Biochemist: The target is ribonucleotide-diphosphate reductase subunit alpha from Haemophilus influenzae, or a portion of it: MNKSLMVTKRDGTQEQINLDKIHRVITWAAEGLDNVSVSQVELRSHIQFYEGIRTSDIHETIIKAAADLISKDSPDYQYLAARLAIFHLRKKAYGHFDPLVYTITSKN

The starting binder is a nanobody, numbered sequentially along its chain: QVQLVESGGGLVQPRGSLRLSCAASGFTFSIYSMSWYRQAPGKEREMVSTIILLVDITNYSDSVKGRFTISRDNAKNTVYLHMNSLKPEDTAVYYCNAYTSEGKPWGQGTQVTVSS

Co-folded model of the target and the binder:
Amino acid sequence: MNKSLMVTKRDGTQEQINLDKIHRVITWAAEGLDNVSVSQVELRSHIQFYEGIRTSDIHETIIKAAADLISKDSPDYQYLAARLAIFHLRKKAYGHFDPLVYTITSKN
Amino acid sequence: QVQLVESGGGLVQPRGSLRLSCAASGFTFSIYSMSWYRQAPGKEREMVSTIILLVDITNYSDSVKGRFTISRDNAKNTVYLHMNSLKPEDTAVYYCNAYTSEGKPWGQGTQVTVSS
Repeated sequence: MNKSLMVTKRDGTQEQINLDKIHRVITWAAEGLDNVSVSQVELRSHIQFYEGIRTSDIHETIIKAAADLISKDSPDYQYLAARLAIFHLRKKAYGHFDPLVYTITSKN
Repeated sequence: QVQLVESGGGLVQPRGSLRLSCAASGFTFSIYSMSWYRQAPGKEREMVSTIILLVDITNYSDSVKGRFTISRDNAKNTVYLHMNSLKPEDTAVYYCNAYTSEGKPWGQGTQVTVSS
């Protein structure tokens, strides 16, 4: 459904939405957490995407989706949301950040 | 390390209001999010509210939504829980918890009692 969406990058240029990249970021953020679902975060966030959405708004929507799933039965979503927020901050600082590459090289 | 100290608990009448404080010290720049939990007698500790500090996104459990507000004062490294329209079922020890780069420390807790 949303695979054809165009997104607006920080420099003002447009590109097609990369759902695989979004999936990898959420999967990274969910690593090692209990009782969280990458698919649930994707479902809650993807239905809110629209033509021309800015990449910063995509990140904010995904963070909010994860935070909305925080509950007494699934409190680890707070860590998922926080990790997504850290990723967003680091992407603003560096421009291009791939958490899979960064994680591998940092050995943390 | 990050240390957390809660304060502001006490005895309050139903429909009353109370403000809890959680003061953070130590490596406070390492704090990503802060949460309030509570534990009533005979019950498990349950999440009440969370704030994701980097983006100011807040979350509330269904039982407190619309009545409680989480907020922060960065200059004081303090997070607040503003509790309004209090009910006897809000009676619990309230705990502050932080998610940091080095761990997930807990405060000692502050008792809130809502008398009927």

Where does it sit?

Structural biologist: On a largely helical target surface that includes Ala67, Asp68, Gln78, Tyr79, Ala82, Arg83 and Ile86, with the loop from Ile70 to Lys72 alongside. All the structures and binding outcomes here are computed, not measured. Each trial starts from the best design so far, the template.

Biochemist: The first trial changes binder Tyr32 to Arg, Thr50 to Glu and Leu54 to Pro. Tyr32 rests on target Ile86, Thr50 grazes Ile70 and Gln78, and Leu54 lies against Ala85, Ile86 and Leu89. How would you characterise the outcome?

Structural biologist: Greatly impaired binding is predicted, with no reliable placement of the binder. Putting charges and a proline against mostly nonpolar surface is plausibly costly, but no single change can be blamed.

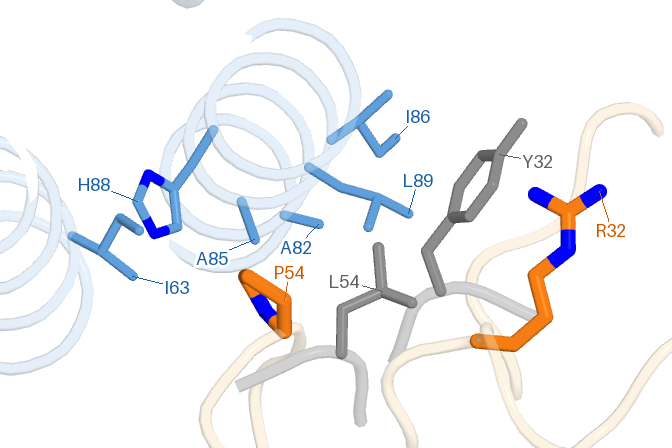
Leu54 to Pro and Tyr32 to Arg, overlaid on the earlier pose, with old side chains gray, new ones orange, and target residues including Ala85, Ile86 and Leu89 blue. Dashes in these pictures mark polar contacts in a single prediction; the text follows the consensus of the predictions, so the two can differ.

Biochemist: With Thr50 to Ile alone, at that light contact with target Ile70 and Gln78, is binding tightened or loosened?

Structural biologist: Loosened, by the look of the prediction, so the template stays. No dependable pose emerges to explain why.

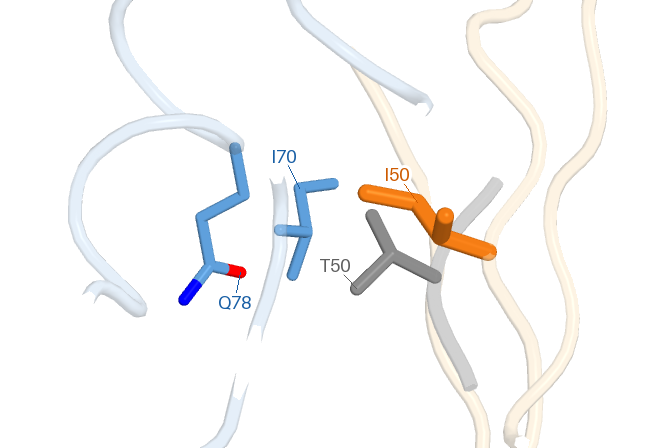
Thr50 to Ile beside target Ile70 and Gln78.

Biochemist: Binder Asn59 hydrogen-bonds to the backbone of target Ala67 and touches Ile70. What's the predicted effect of Asn59 to Lys?

Structural biologist: Positive, and this becomes the template. Lys59 lies along target Ala67 and Ile70 and forms a salt bridge with Asp68. Lysine probably suits this spot because its hydrocarbon stem covers nonpolar surface while its tip reaches the acid. Binder Thr50 also gains a hydrogen bond to target Gln78, and binder Ile57 meets Ala67.

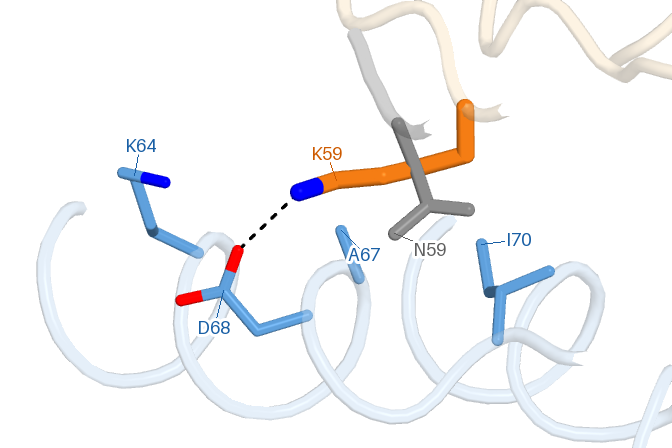
Asn59 to Lys with target Lys64, Ala67, Asp68 and Ile70.

Biochemist: Next come Phe29 to Ser, Thr50 to Ile and Ser101 to Ala. Of these, only Thr50 steadily contacts the target, touching Ile70 and hydrogen-bonding to Gln78. Would they be expected to raise or lower binding?

Structural biologist: Raise it, most likely, and all three are carried forward. Ile50 rests against target Gln78, while binder Ser35 loses its hydrogen bond there and binder Lys104 sits near the like-charged target Arg83. These contacts don't explain the gain. Since Ile50 alone fares worse in the starting design, either its effect depends on context or its companions outweigh it.

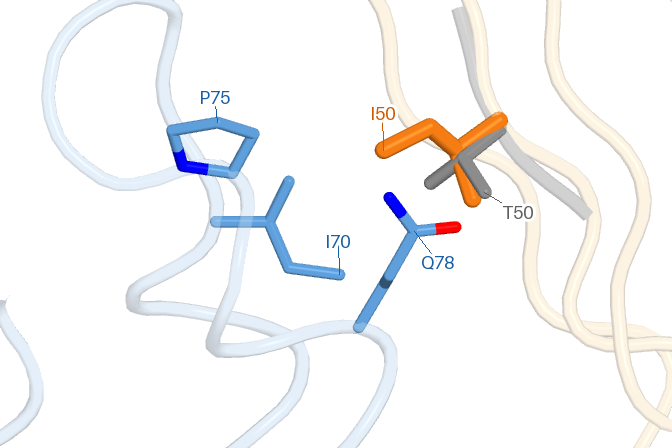
Thr50 to Ile with target Ile70, Pro75 and Gln78.

Biochemist: Binder Ser33 hydrogen-bonds to target Gln78. Could Ser33 to Thr weaken the interaction?

Structural biologist: Unlikely; it is predicted to strengthen it, and joins the template. The hydrogen bond persists, and threonine's branched side chain may hold the hydroxyl steadier. Elsewhere, binder Val55 leaves target Ile63, and binder Lys104 is no longer close to target Arg83, perhaps easing repulsion.

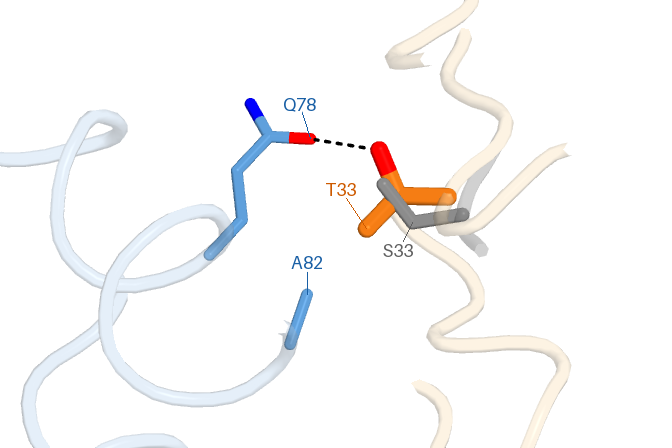
Ser33 to Thr with target Gln78 and Ala82.

Biochemist: Binder Gly103 has no lasting target contact. True or false: Gly103 to Lys strengthens binding.

Structural biologist: False; predicted binding is essentially unchanged, probably because lysine finds no partner either. The template keeps glycine.

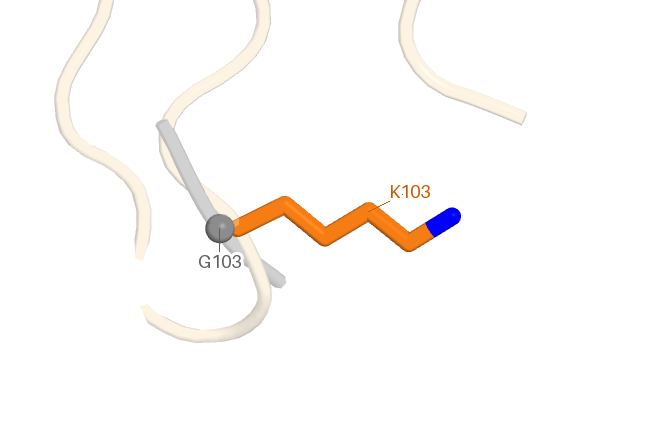
Gly103 to Lys, with no target residue near enough to draw.

Biochemist: Binder Ala101 just brushes target Asn108. Characterise the outcome of Ala101 to Val.

Structural biologist: Much the same binding, as modelled. Valine makes fuller contact with Asn108, but nonpolar bulk against a polar residue apparently adds little. Alanine stays.

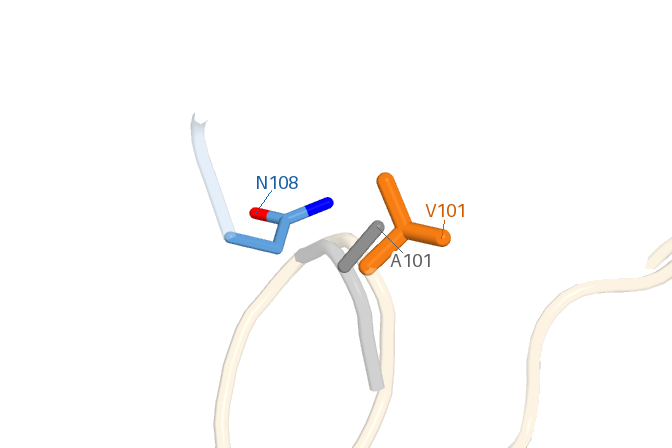
Ala101 to Val beside target Asn108.

Biochemist: Binder Lys104 leans on target Tyr79. Does Lys104 to Ile tighten or loosen binding?

Structural biologist: Seemingly neither, in the prediction, so it isn't kept. Isoleucine retains Tyr79 and adds target Lys107, while binder Thr100 and Ala101 gain backbone hydrogen bonds to target Thr105. Either side chain's hydrocarbon may be enough for Tyr79, and the extra contacts bring no evident benefit.

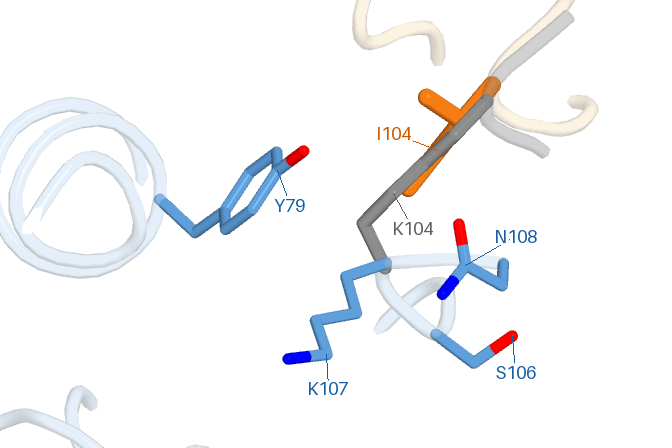
Lys104 to Ile with target Tyr79, Ser106, Lys107 and Asn108.

Biochemist: Binder Ser35 now only skims target Gln78. What's the effect of Ser35 to Thr?

Structural biologist: Negative, and strongly so in the prediction; serine stays. Thr35 hydrogen-bonds to Gln78, and binder Ile50 and Ile57 pick up target Ile70 and Lys64, respectively. But binder Met47 loses target Ser71, Lys72 and Pro75. The added methyl may nudge the framework off that patch, costing more than the hydrogen bond returns.

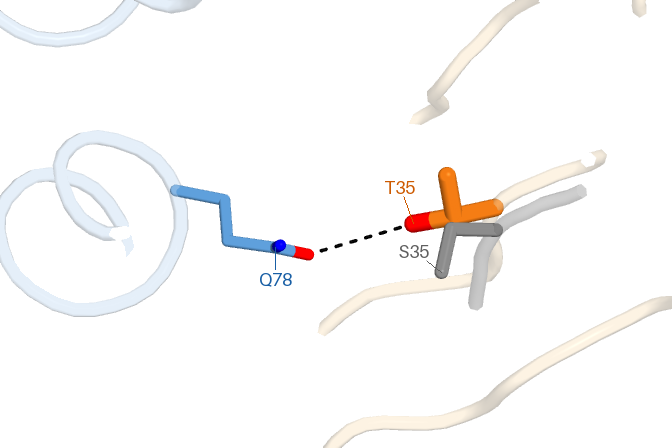
Ser35 to Thr beside target Gln78.

Biochemist: Back to binder Ala101, at the fringe of target Asn108. Relative to the template, should Ala101 to Lys raise or lower binding?

Structural biologist: Neither; binding is expected to stay similar, and the template stands. Lysine makes no steady target contact, suggesting a tolerant position at the interface's edge.

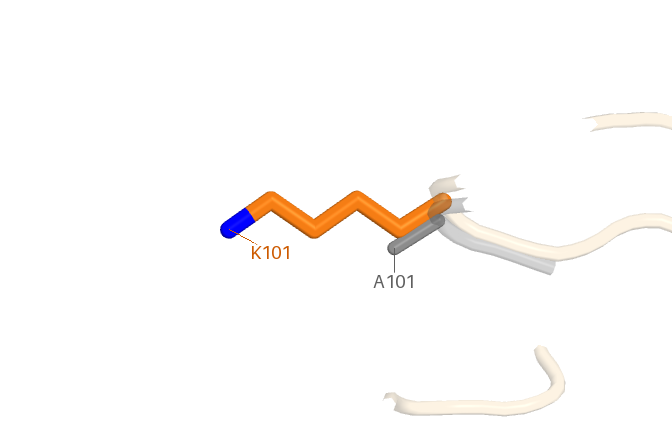
Ala101 to Lys, with the old binder overlaid on the new pose and no target residue within drawing range.

Biochemist: Now Tyr32 to Trp, Thr33 to Gln and Ala101 to His. The old residues respectively touch target Ile86, hydrogen-bond to Gln78 and graze Asn108. Could this weaken the interaction?

Structural biologist: Yes, the predicted weakening is large, and none is kept. Trp32 still touches Ile86, Gln33 still bonds to Gln78, and His101 brushes target Thr103 and Thr105. However, the pose shifts: the binder gains contacts with target Ile63, Ile70 and Ala81, while its Glu46 loses packing against target Lys72 and its Met47 leaves Ser71 and Lys72. The larger side chains may displace the binder, though their effects can't be separated.

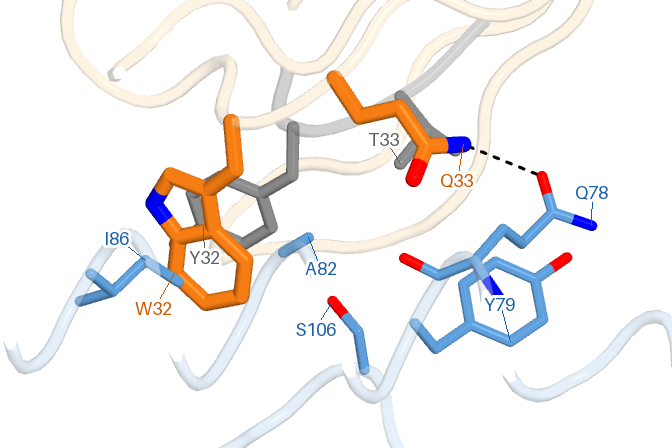
Thr33 to Gln and Tyr32 to Trp with target Gln78, Tyr79, Ala82 and Ile86.

Biochemist: Binder Tyr99, in CDR3, nestles against target Tyr79, Ala82 and Asn108, hydrogen-bonding to Arg83 and the Asn108 backbone. True or false: Tyr99 to Gly strengthens binding.

Structural biologist: False; computed binding gets far weaker, so tyrosine stays. Glycine scarcely reaches Tyr79. Binder Tyr32 gains contact with target Ala82, and binder Thr33 with Gln78 and Tyr79, but this apparently cannot replace the ring and its hydrogen bonds.

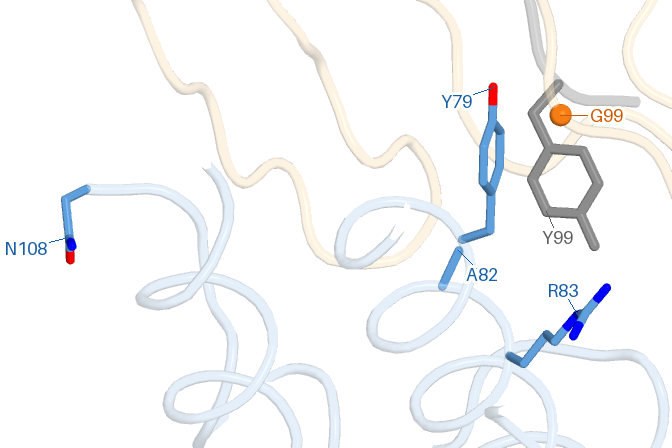
Tyr99 to Gly with target Tyr79, Ala82, Arg83 and Asn108.

Biochemist: Take Ile50 to Leu, Lys59 to Leu and Tyr99 to Met together. Ile50 touches target Gln78, Lys59 pairs with Asp68, and Tyr99 has the contacts just described. Characterise the outcome.

Structural biologist: Severely impaired binding is predicted, without a trustworthy pose, and the template holds. Leucine cannot form the salt bridge and methionine lacks tyrosine's ring and hydroxyl, so several losses may combine.

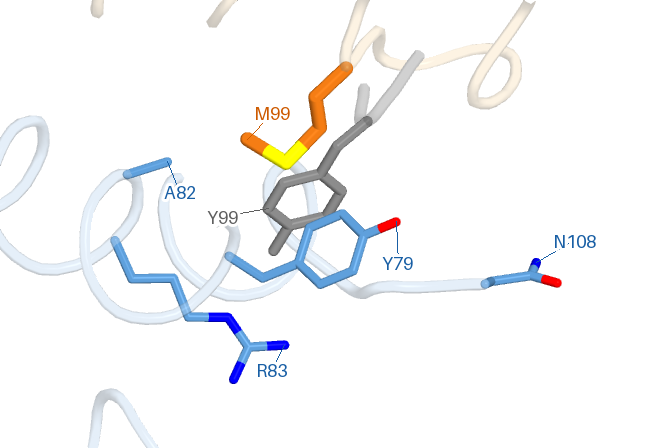
Tyr99 to Met with target Tyr79, Ala82, Arg83 and Asn108.

Biochemist: Binder Ile50 sits against target Gln78. With Ile50 to His, is binding tightened or loosened?

Structural biologist: Greatly loosened, going by the prediction, so isoleucine stays. The binder has no convincing placement; a rigid, polar ring may fit poorly here.

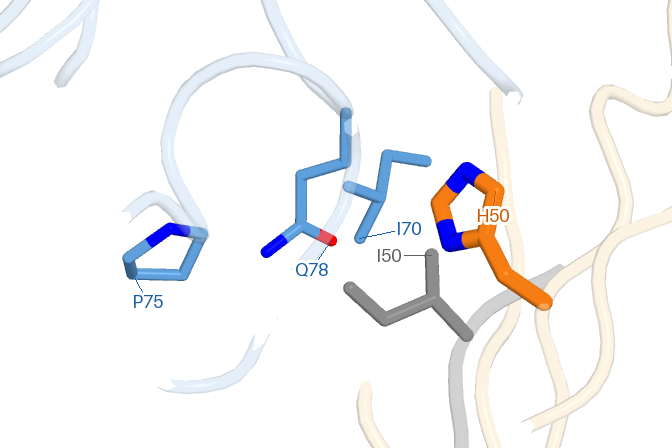
Ile50 to His with target Ile70, Pro75 and Gln78.

Biochemist: What's the effect of Tyr99 to Leu, replacing the side chain that spans target Tyr79, Ala82, Arg83 and Asn108?

Structural biologist: Strongly negative, as modelled, and it isn't adopted. Leucine keeps only Tyr79. Binder Asn97 gains a hydrogen bond to that residue, but binder Thr33 loses its bond to target Gln78. Hydrophobic bulk alone seems no substitute for tyrosine's reach and hydroxyl.

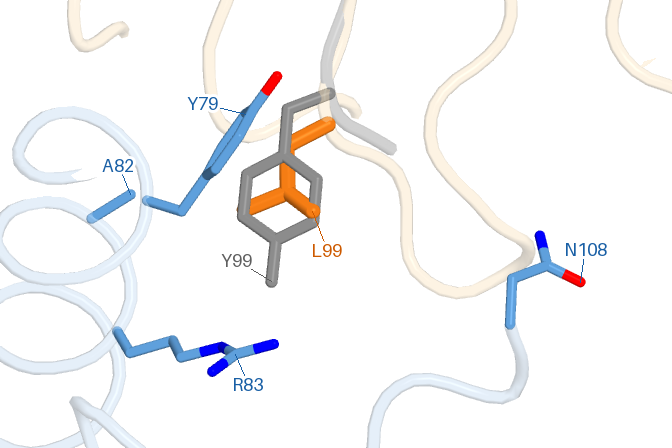
Tyr99 to Leu with target Tyr79, Ala82, Arg83 and Asn108.

Biochemist: Would Ile50 to Glu, at the contact with target Gln78, be expected to raise or lower binding?

Structural biologist: Lower it, most likely by a lot, leaving the template as it is. There is no reliable pose to inspect, but burying a charge near target Ile70 and Pro75 is plausibly unfavorable.

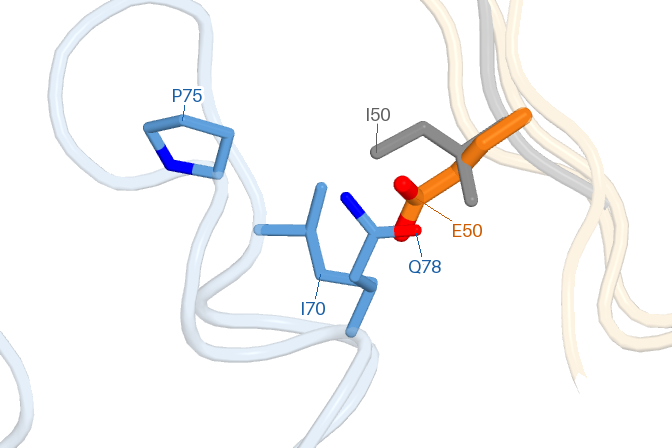
Ile50 to Glu, overlaid on the earlier pose, with target Ile70, Pro75 and Gln78.

Biochemist: Which design comes out best overall?

Structural biologist: The one carrying Phe29 to Ser, Ser33 to Thr, Thr50 to Ile, Asn59 to Lys and Ser101 to Ala. It is predicted to bind far better than the start, with a confidently modelled interface: QVQLVESGGGLVQPRGSLRLSCAASGFTSSIYTMSWYRQAPGKEREMVSIIILLVDITKYSDSVKGRFTISRDNAKNTVYLHMNSLKPEDTAVYYCNAYTAEGKPWGQGTQVTVSS

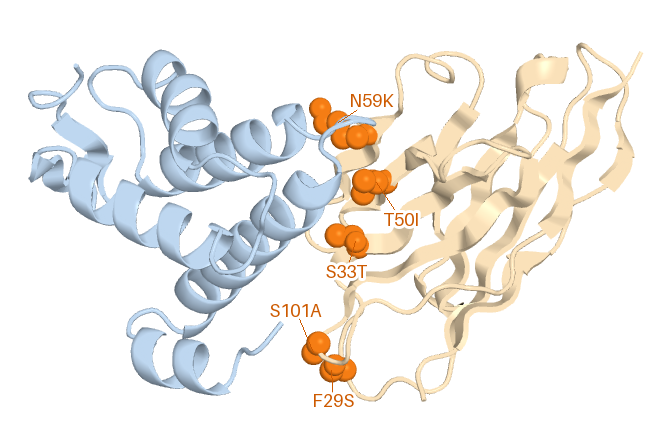
The final complex, with the target pale blue, the binder pale orange and side chains that differ from the start as orange spheres.

Biochemist: So what does this target want from a binder?

Structural biologist: The predictions favor tyrosine at binder position 99, covering target Tyr79 and Ala82 while hydrogen-bonding to Arg83 and the Asn108 backbone, and lysine at 59, pairing with target Asp68. Around target Gln78, they favor threonine at 33 and a small serine at 35, with isoleucine accommodated at 50 in this setting.

The best model also keeps binder Tyr37 bonded to Gln78, binder Tyr32 and Leu54 on the nonpolar patch around target Ile86, and framework Glu46 and Met47 against the target's Lys72 loop, though no trial isolates their roles. Single changes at binder 101, 103 and 104 make little difference. The predictions argue against glutamate or histidine at 50, trading away Tyr99, and added bulk near Gln78 that costs the framework its contacts with that loop.